# Minibinder substitutions against a Bacillota transcriptional repressor

The target was a transcriptional repressor from Bacillota.

Target sequence: MRRIDNKEIFSKHGIKNTKQRNVILDILKKTDSPITAEEIFIRSQDSNVNMNFSTVYRILNTFVLKDIAIKTSIGEDDKNLYELNMEEHSHYLICLSCKKMIKIGHCPLEEYESQIQRNTKFHIIGHKLEIHGYCPECIEEDMYENKN

Starting binder sequence: MDEEREELKREIRRLLKEAKRILKKLRRKEGKSSDSDSKEEVRFLKRVLKRFKKEAKEALKDPAPIQELKAFIRFLKLIIERMRKELKKQ

Co-folded model of the target and the binder:
């Protein structure tokens, strides 16, 4: 999706091509990790296009509904992170202590999904995978506390 | 029924007031600085906050989704933190 022209992306996903949607899509294309709506809003202020915070939020929700973007929710305050849907089905390790997120670059479920599709005849369109644990920094701190 | 919404609105008002106070301090310090990068950052933060403040005030008058109010709070905290960092540089 990153190399595809914005006009083609909007047409393929059934949404109107607008200047505001182009600004948001370009920001998502330039970002190599998930990003909050708040940071997207700040970055959008560098453009010539007038952009309200609520507009950014609504466009991102539309992009998620239309499978242009993927939303990941973390924490108790409903903090949402957004990234392009790269069709590689990106997956994350989440540290339960410091809330650090690490992207898993290769989909570990592709072969398993093929097996499920053959066995059930489902047309599988995707999945979500979050792996929870503790990052090395948090484990090292905990190990010092419990070393006795 | 709407206790969570009213609490979020109170927090937004509190954070707007805090942001205004910090921006005032930052503008006073910027007037003493010759650093052009610092002056540009303060102008940017002032512009962003002014635009957001107008929108936030409208949301306080109208029914807004709980998630949108929470997002406003997250943004205000982010802007306040950036202004505090800029203030600490001197």
């Amino acid at each position: 999706m990153r190399r595809i022209d914005n006009k083609e992306i909007f047409s393929k996903h059934g949404i109107k091509n607008t200047k505001q949607r182009n600004v948001i899509l370009d920001i998502l294309k330039k970002t190599d990790s998930p990003i909050t709506a708040e940071e997207i809003f700040i970055r959008s202020q560098d453009s010539n296009v007038n952009m309200n915070f609520s507009t950014v939020y609504r466009i991102l929700n539309t992009f998620v509904l239309k499978d242009i973007a993927i939303k990941t929710s973390i924490g108790e305050d409903d903090k949402n992170l957004y990234e392009l849907n790269m069709e590689e089905h990106s997956h994350y390790l989440i540290c339960l202590s410091c809330k650090k997120m690490i992207k898993i670059g290769h989909c570990p479920l592709e072969e398993y999904e093929s097996q499920i599709q053959r066995n059930t005849k489902f047309h599988i369109i995707g999945h979500k995978l979050e792996i929870h644990g503790y990052c090395p920094e948090c484990i090292e701190e905990d190990m010092y506390e419990n070393k006795n | 029924m709407d206790e969570e919404r009213e609490e979020l609105k109170r927090e937004i008002r509190r954070l707007l007031k805090e942001a205004k106070r910090i921006l005032k301090k930052l503008r006073r310090k910027e007037g003493k600085s010759s650093d052009s990068d610092s002056k540009e950052e303060v102008r940017f933060l002032k512009r962003v906050l002014k635009r957001f403040k107008k929108e936030a005030k409208e949301a306080l008058k109208d029914p807004a989704p709980i998630q949108e109010l929470k997002a406003f709070i997250r943004f205000l905290k982010l802007i306040i933190e950036r202004m505090r960092k800029e203030l600490k540089k001197q």

Every structure and outcome described here was predicted by a model, and none was measured.

## The surface around target Phe53

Changing binder phenylalanine 75 to glycine, in helix 3, was predicted to improve binding. The ring had rested against target Glu38, Phe41, Ile42 and Phe53, whereas glycine only grazed Glu38. Elsewhere, binder Arg47 gained a hydrogen bond to the backbone of target Gln45, and binder Ile79 reached target Ile42. The bulky ring may have held its neighbours away from the target. This variant became the parent sequence, the design on which further substitutions were made.

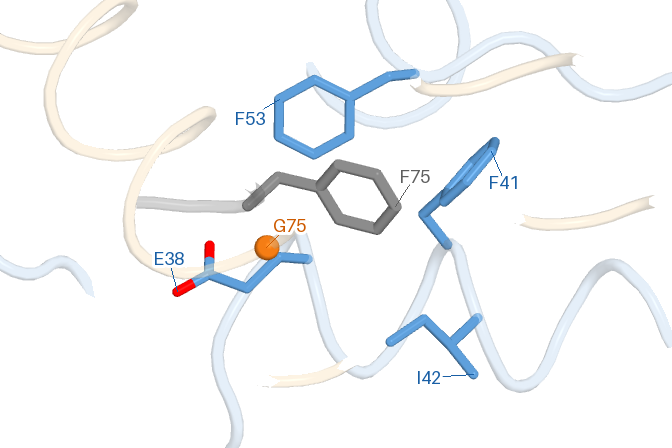
Phenylalanine 75 (old side chain, gray) to glycine (new residue, orange), with target Glu38, Phe41, Ile42 and Phe53 in blue. These views use one predicted model apiece and draw its polar contacts as dashes; some don't hold up in repeat predictions, and the text doesn't count them.

With glutamate 55 changed to isoleucine in binder helix 2, interaction with the target was expected to be disfavoured. Glutamate had hydrogen-bonded to the backbone of target Phe53 and Ser54 and to the Ser54 side chain. Isoleucine lay against target Phe41 and Asn52 but could form none of these bonds. New contacts from binder Phe52 to target Ile42 and binder Glu68 to target Tyr57 apparently did not compensate, and the variant was dropped.

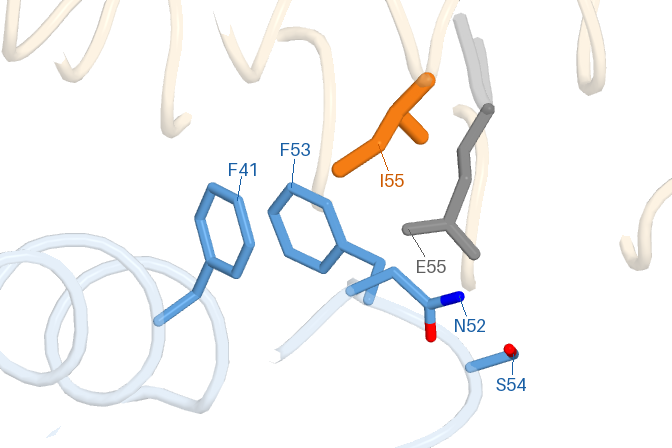
Glutamate 55 to isoleucine, with target Phe41, Asn52, Phe53 and Ser54.

For predicted binding, phenylalanine 72 to histidine in binder helix 3 was inconsequential. Both rings sat against target Phe53, suggesting that a smaller, more polar ring could supply this contact. The parent sequence kept its phenylalanine.

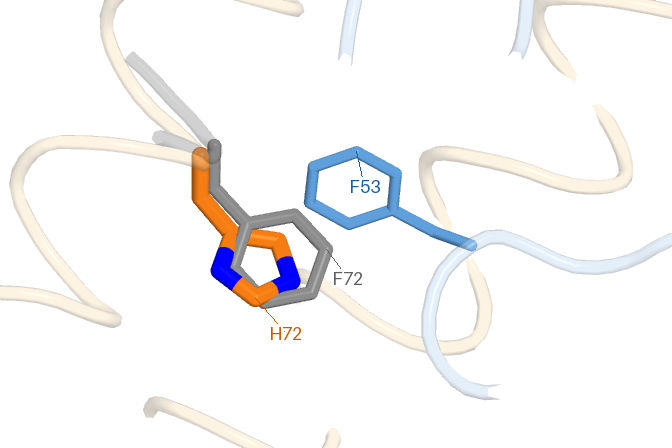
Phenylalanine 72 to histidine, beside target Phe53.

Phenylalanine 72 to methionine gave a binder modelled as on par with the parent sequence. The flexible side chain still met target Phe53, so an aromatic ring seemed unnecessary. Binder Phe52 and Glu68 gained contacts with target Ile42 and Tyr57, respectively, while binder Glu55 lost both hydrogen bonds to target Ser54. These shifts may have offset each other, and the substitution was not kept.

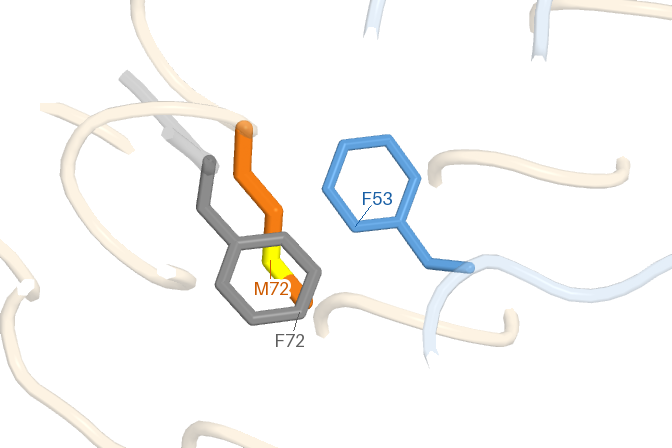
Phenylalanine 72 to methionine, beside target Phe53.

## Helix 2, from target Gln45 to Ser54

If binder valine 48 were changed to leucine, the model indicated, binding would probably be compromised. Valine had touched target Gln45, and the longer leucine also reached target Ile42. However, binder Phe52 parted from target Phe53, binder Ile79 parted from target Ile42, and binder Glu55 lost its bond to the side chain of target Ser54. The extra bulk seemed to disturb the wider fit, and valine stayed.

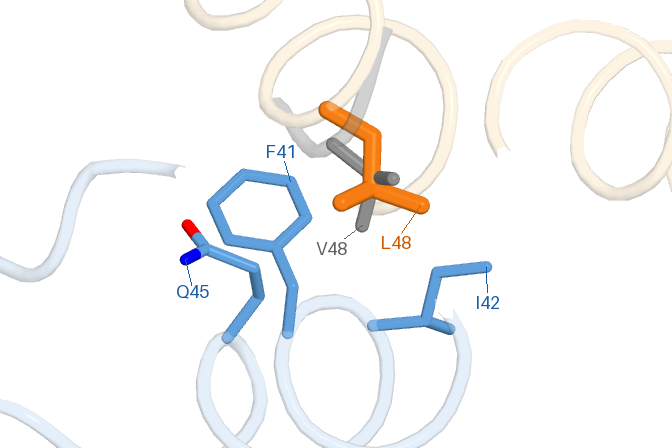
Valine 48 to leucine, with target Phe41, Ile42 and Gln45.

In the variant taking binder arginine 51 to asparagine, the computed interaction was disfavoured. Both residues hydrogen-bonded to target Gln45, so the contacts did not explain the decline, although asparagine is shorter and lacks the positive charge. The parent sequence was unchanged.

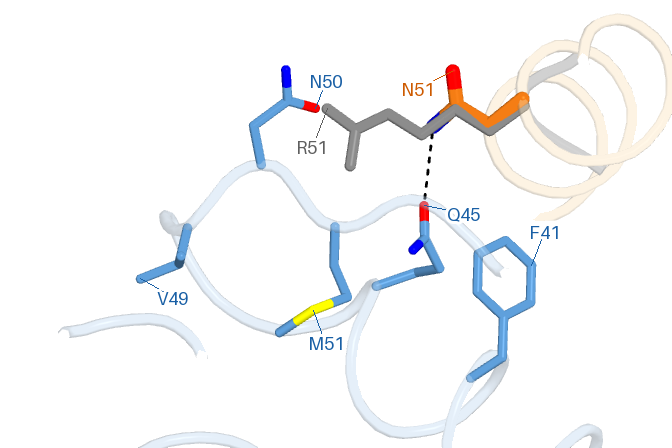
Arginine 51 to asparagine, with target Phe41, Gln45 and Asn50.

For modelled binding, changing binder glutamate 55 to glutamine was very harmful. The amide kept the hydrogen bond to the backbone of target Phe53 and touched target Phe41 and Asn52, but both bonds to target Ser54 disappeared. A carboxylate probably suited this spot, since backbone NH groups at the start of a helix favour a negatively charged acceptor. The contacts did not show why glutamine cost more than isoleucine. Glutamate was retained.

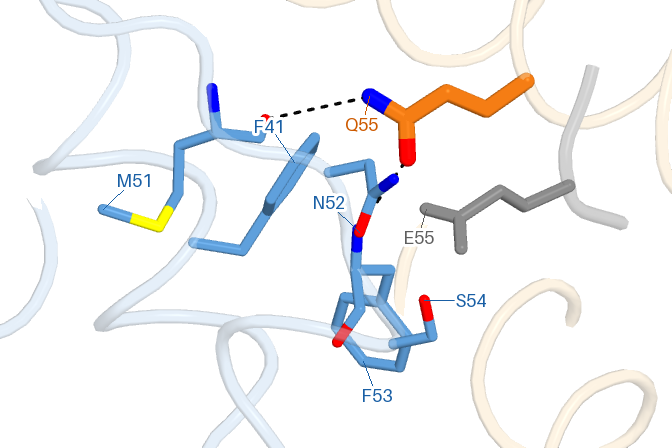
Glutamate 55 to glutamine, with target Phe41, Asn52, Phe53 and Ser54.

## Helix 3, along target Glu38, Glu39 and Ile42

Arginine 74 to tyrosine gave a binder predicted to be far poorer than the parent sequence. Arginine had formed a salt bridge with target Glu38, hydrogen-bonded to the backbone of target Asp77 and leaned on target Lys79. Tyrosine merely lay against target Glu38. A neutral ring apparently could not replace a long, charged side chain linking the target's helix and loop, and it was discarded.

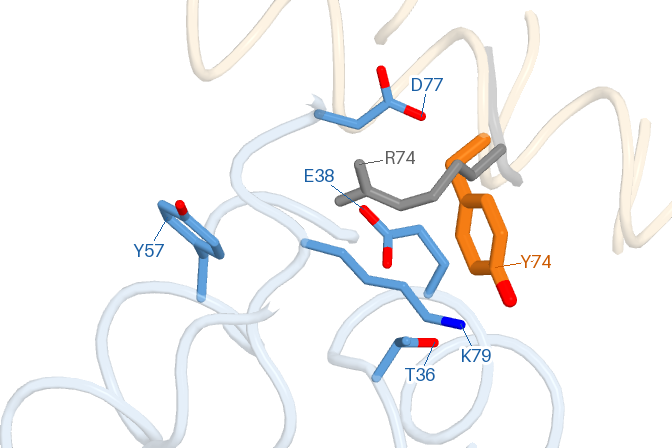
Arginine 74 to tyrosine, with target Glu38, Tyr57, Asp77 and Lys79.

Changing binder isoleucine 79 to phenylalanine was expected to compromise binding. Despite its size, the ring only brushed target Ile42, against which isoleucine had nestled. Binder Glu55 lost its bonds to target Ser54, and binder Arg51 traded its hydrogen bond to target Gln45 for packing against that residue and target Phe41. The rigid ring probably fitted less well than the branched chain, and isoleucine remained.

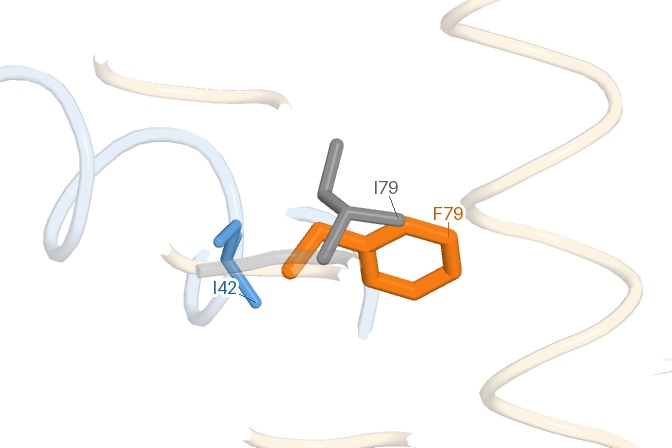
Isoleucine 79 to phenylalanine, beside target Ile42.

With binder arginine 82 changed to tyrosine, interaction with the target was predicted to be favoured. Arginine had made only glancing contact with target Glu39 and Ile42. Tyrosine hydrogen-bonded to the first and rested on the second, so a ring with a polar tip seemed well matched to this mixed surface. Tyr82 joined Gly75 in the parent sequence.

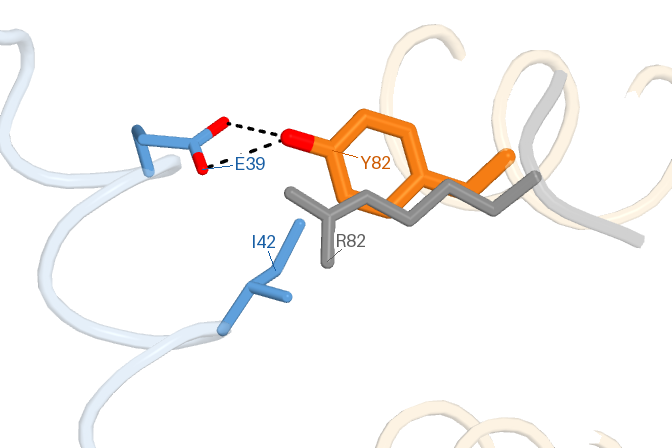
Arginine 82 to tyrosine, with target Glu39 and Ile42.

## Target Gln45 and the acidic loop

For computed binding, pairing arginine 51 to asparagine with alanine 71 to arginine in the binder was beneficial. Binder Asn51 preserved the packing and hydrogen bond with target Gln45, but lacked a bond to target Asn50 that arginine made in this parent sequence. In helix 3, Arg71 kept alanine's contacts with target Phe53 and Tyr57 and added a salt bridge to target Asp78.

Because Asn51 alone had been unfavourable, the new bridge was a plausible source of the gain. However, Arg71 was never tried alone, and the parent sequence had changed in between. Both substitutions were carried forward.

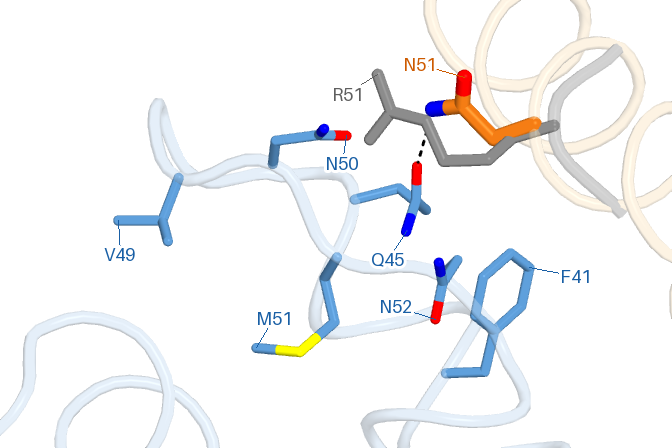
Arginine 51 to asparagine in the paired variant, with target Phe41, Gln45, Asn50 and Asn52.

Valine 48 to alanine together with glutamine 67 to lysine gave a binder expected to be much poorer than the parent sequence. Binder Val48 by now touched both target Ile42 and Gln45, and alanine reached only Gln45. In helix 3, Lys67 lay against target Asp78 as glutamine had, without forming a salt bridge. Binder Phe44 gained a contact with target Arg43, and binder Arg74 a hydrogen bond to target Tyr57, but the pair was not adopted.

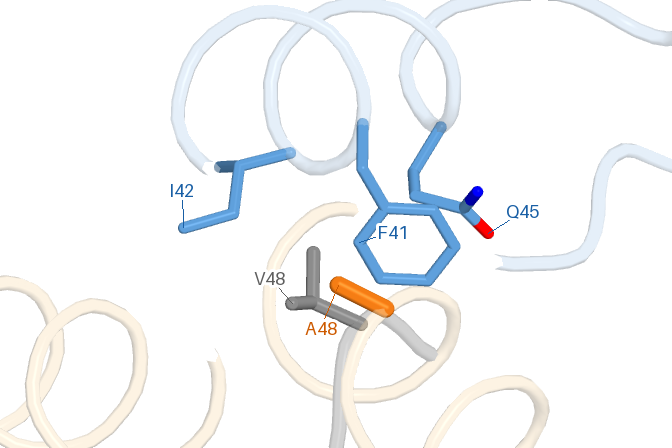
Valine 48 to alanine in the paired variant, with target Phe41, Ile42 and Gln45.

If binder valine 48 alone were changed to alanine, predicted binding would be severely compromised. The contact with target Ile42 was again lost, suggesting that the methyl group left this site underfilled. This substitution could therefore account for the preceding decline without Lys67. The parent sequence kept valine.

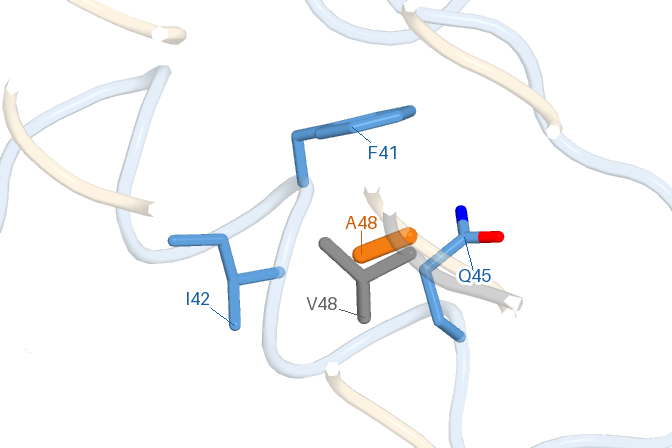
Valine 48 to alanine alone, with target Phe41, Ile42 and Gln45.

In the binder variant combining asparagine 51 to aspartate with arginine 74 to isoleucine, the modelled interaction was strongly disfavoured. The binder could not be placed reliably on the target, so its new contacts were unknown. In the parent sequence, Asn51 had bonded to target Gln45, and Arg74 to target Glu38 and the backbone of target Asp77 and Asp78. Removing a positive charge and adding a negative one plausibly suited this acidic site poorly, though the two effects could not be separated. Neither substitution was kept.

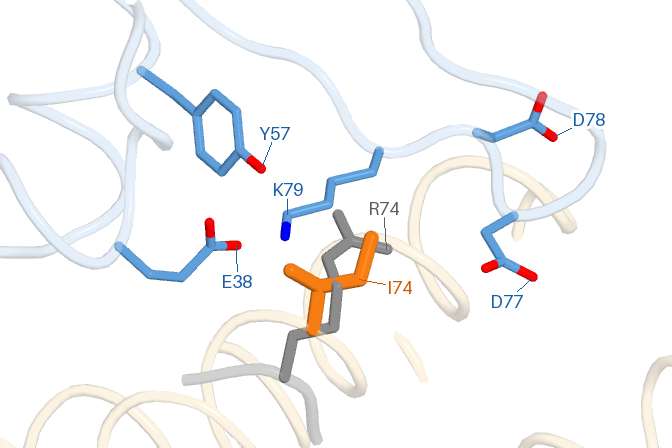
Arginine 74 to isoleucine, with target Glu38, Tyr57, Asp77, Asp78 and Lys79.

## The binder's N terminus and the edge near target Asp46

For expected binding, changing binder aspartate 2 to serine made no clear difference. Neither residue in this N-terminal loop held a lasting contact with the target, which probably explained the result. Aspartate stayed.

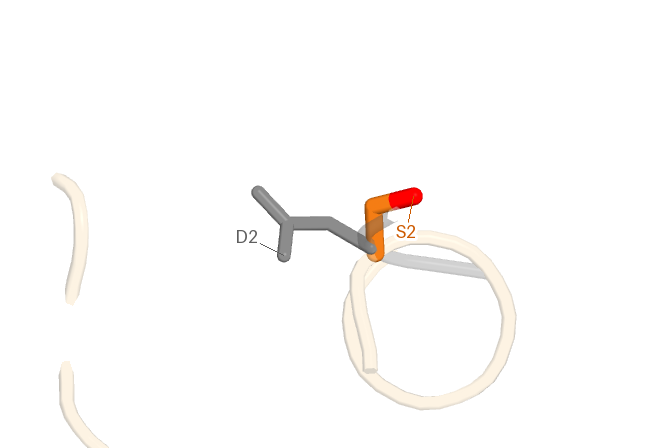
Aspartate 2 to serine, with no target residue near enough to be drawn.

Phenylalanine 44 to isoleucine with valine 48 to alanine, both in helix 2, gave a binder predicted to be about level with the parent sequence. Binder Ile44 kept contact with target Ile42 and Asp46 but lost target Gln45, while binder Ala48 again lost target Ile42. Salt bridges appeared from binder Glu41 to target Arg43 and from binder Arg43 to target Asp46, although binder Glu40 came near the like-charged Asp46. The smaller residue at position 44 may have allowed an adjustment that offset the alanine, but it was not tried alone. The pair was not carried forward.

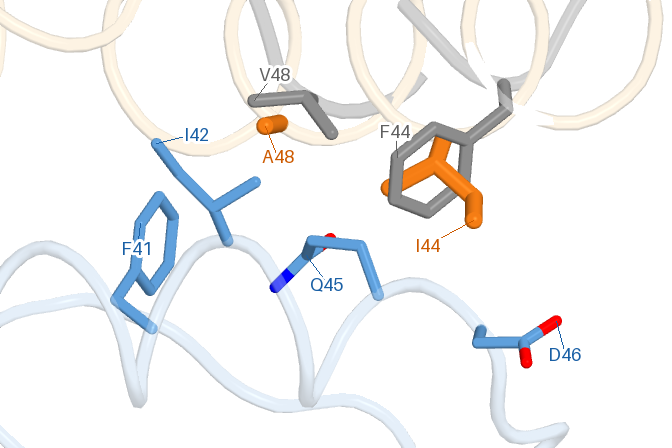
Phenylalanine 44 to isoleucine and valine 48 to alanine, with target Phe41, Ile42, Gln45 and Asp46.

## The whole interface

The best design carried arginine 51 to asparagine, alanine 71 to arginine, phenylalanine 75 to glycine and arginine 82 to tyrosine. It was predicted to bind far better than the starting design, with a confidently modelled interface.

Final binder sequence: MDEEREELKREIRRLLKEAKRILKKLRRKEGKSSDSDSKEEVRFLKRVLKNFKKEAKEALKDPAPIQELKRFIRGLKLIIEYMRKELKKQ

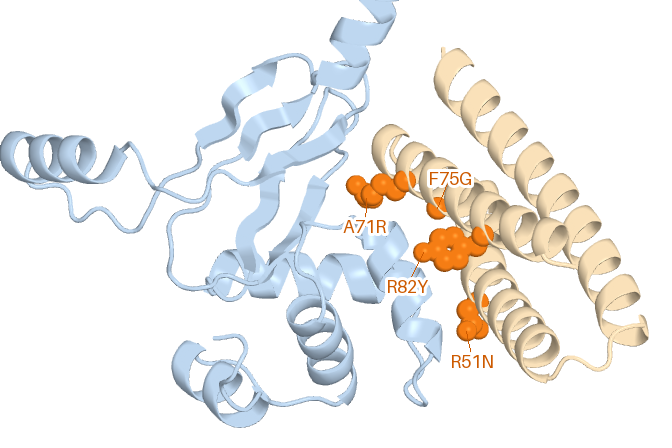
The final complex, with the target in pale blue, the binder in pale orange and the side chains that differ from the start as orange spheres.

The predictions favoured a hydrophobic centre, with binder Phe44, Val48, Leu78 and Ile79 around target Ile42, and binder Phe52 and Phe72 against target Phe53. Fit seemed to matter more than bulk. Glycine was preferred to phenylalanine at binder position 75, isoleucine to phenylalanine at 79, and valine to either leucine or alanine at 48. Position 72 also accepted histidine or methionine.

Around that centre, the predictions favoured binder Glu55 against the backbone of target Phe53 and Ser54, binder Arg74 between target Glu38 and the acidic loop, and binder Tyr82 across target Glu39 and Ile42. Binder Arg71, which reached target Asp78, was favoured in combination with Asn51. The binder changes to avoid were removing the carboxylate at 55 or the arginine at 74, enlarging 48 or 79, and introducing Asn51 or Ala48 on its own.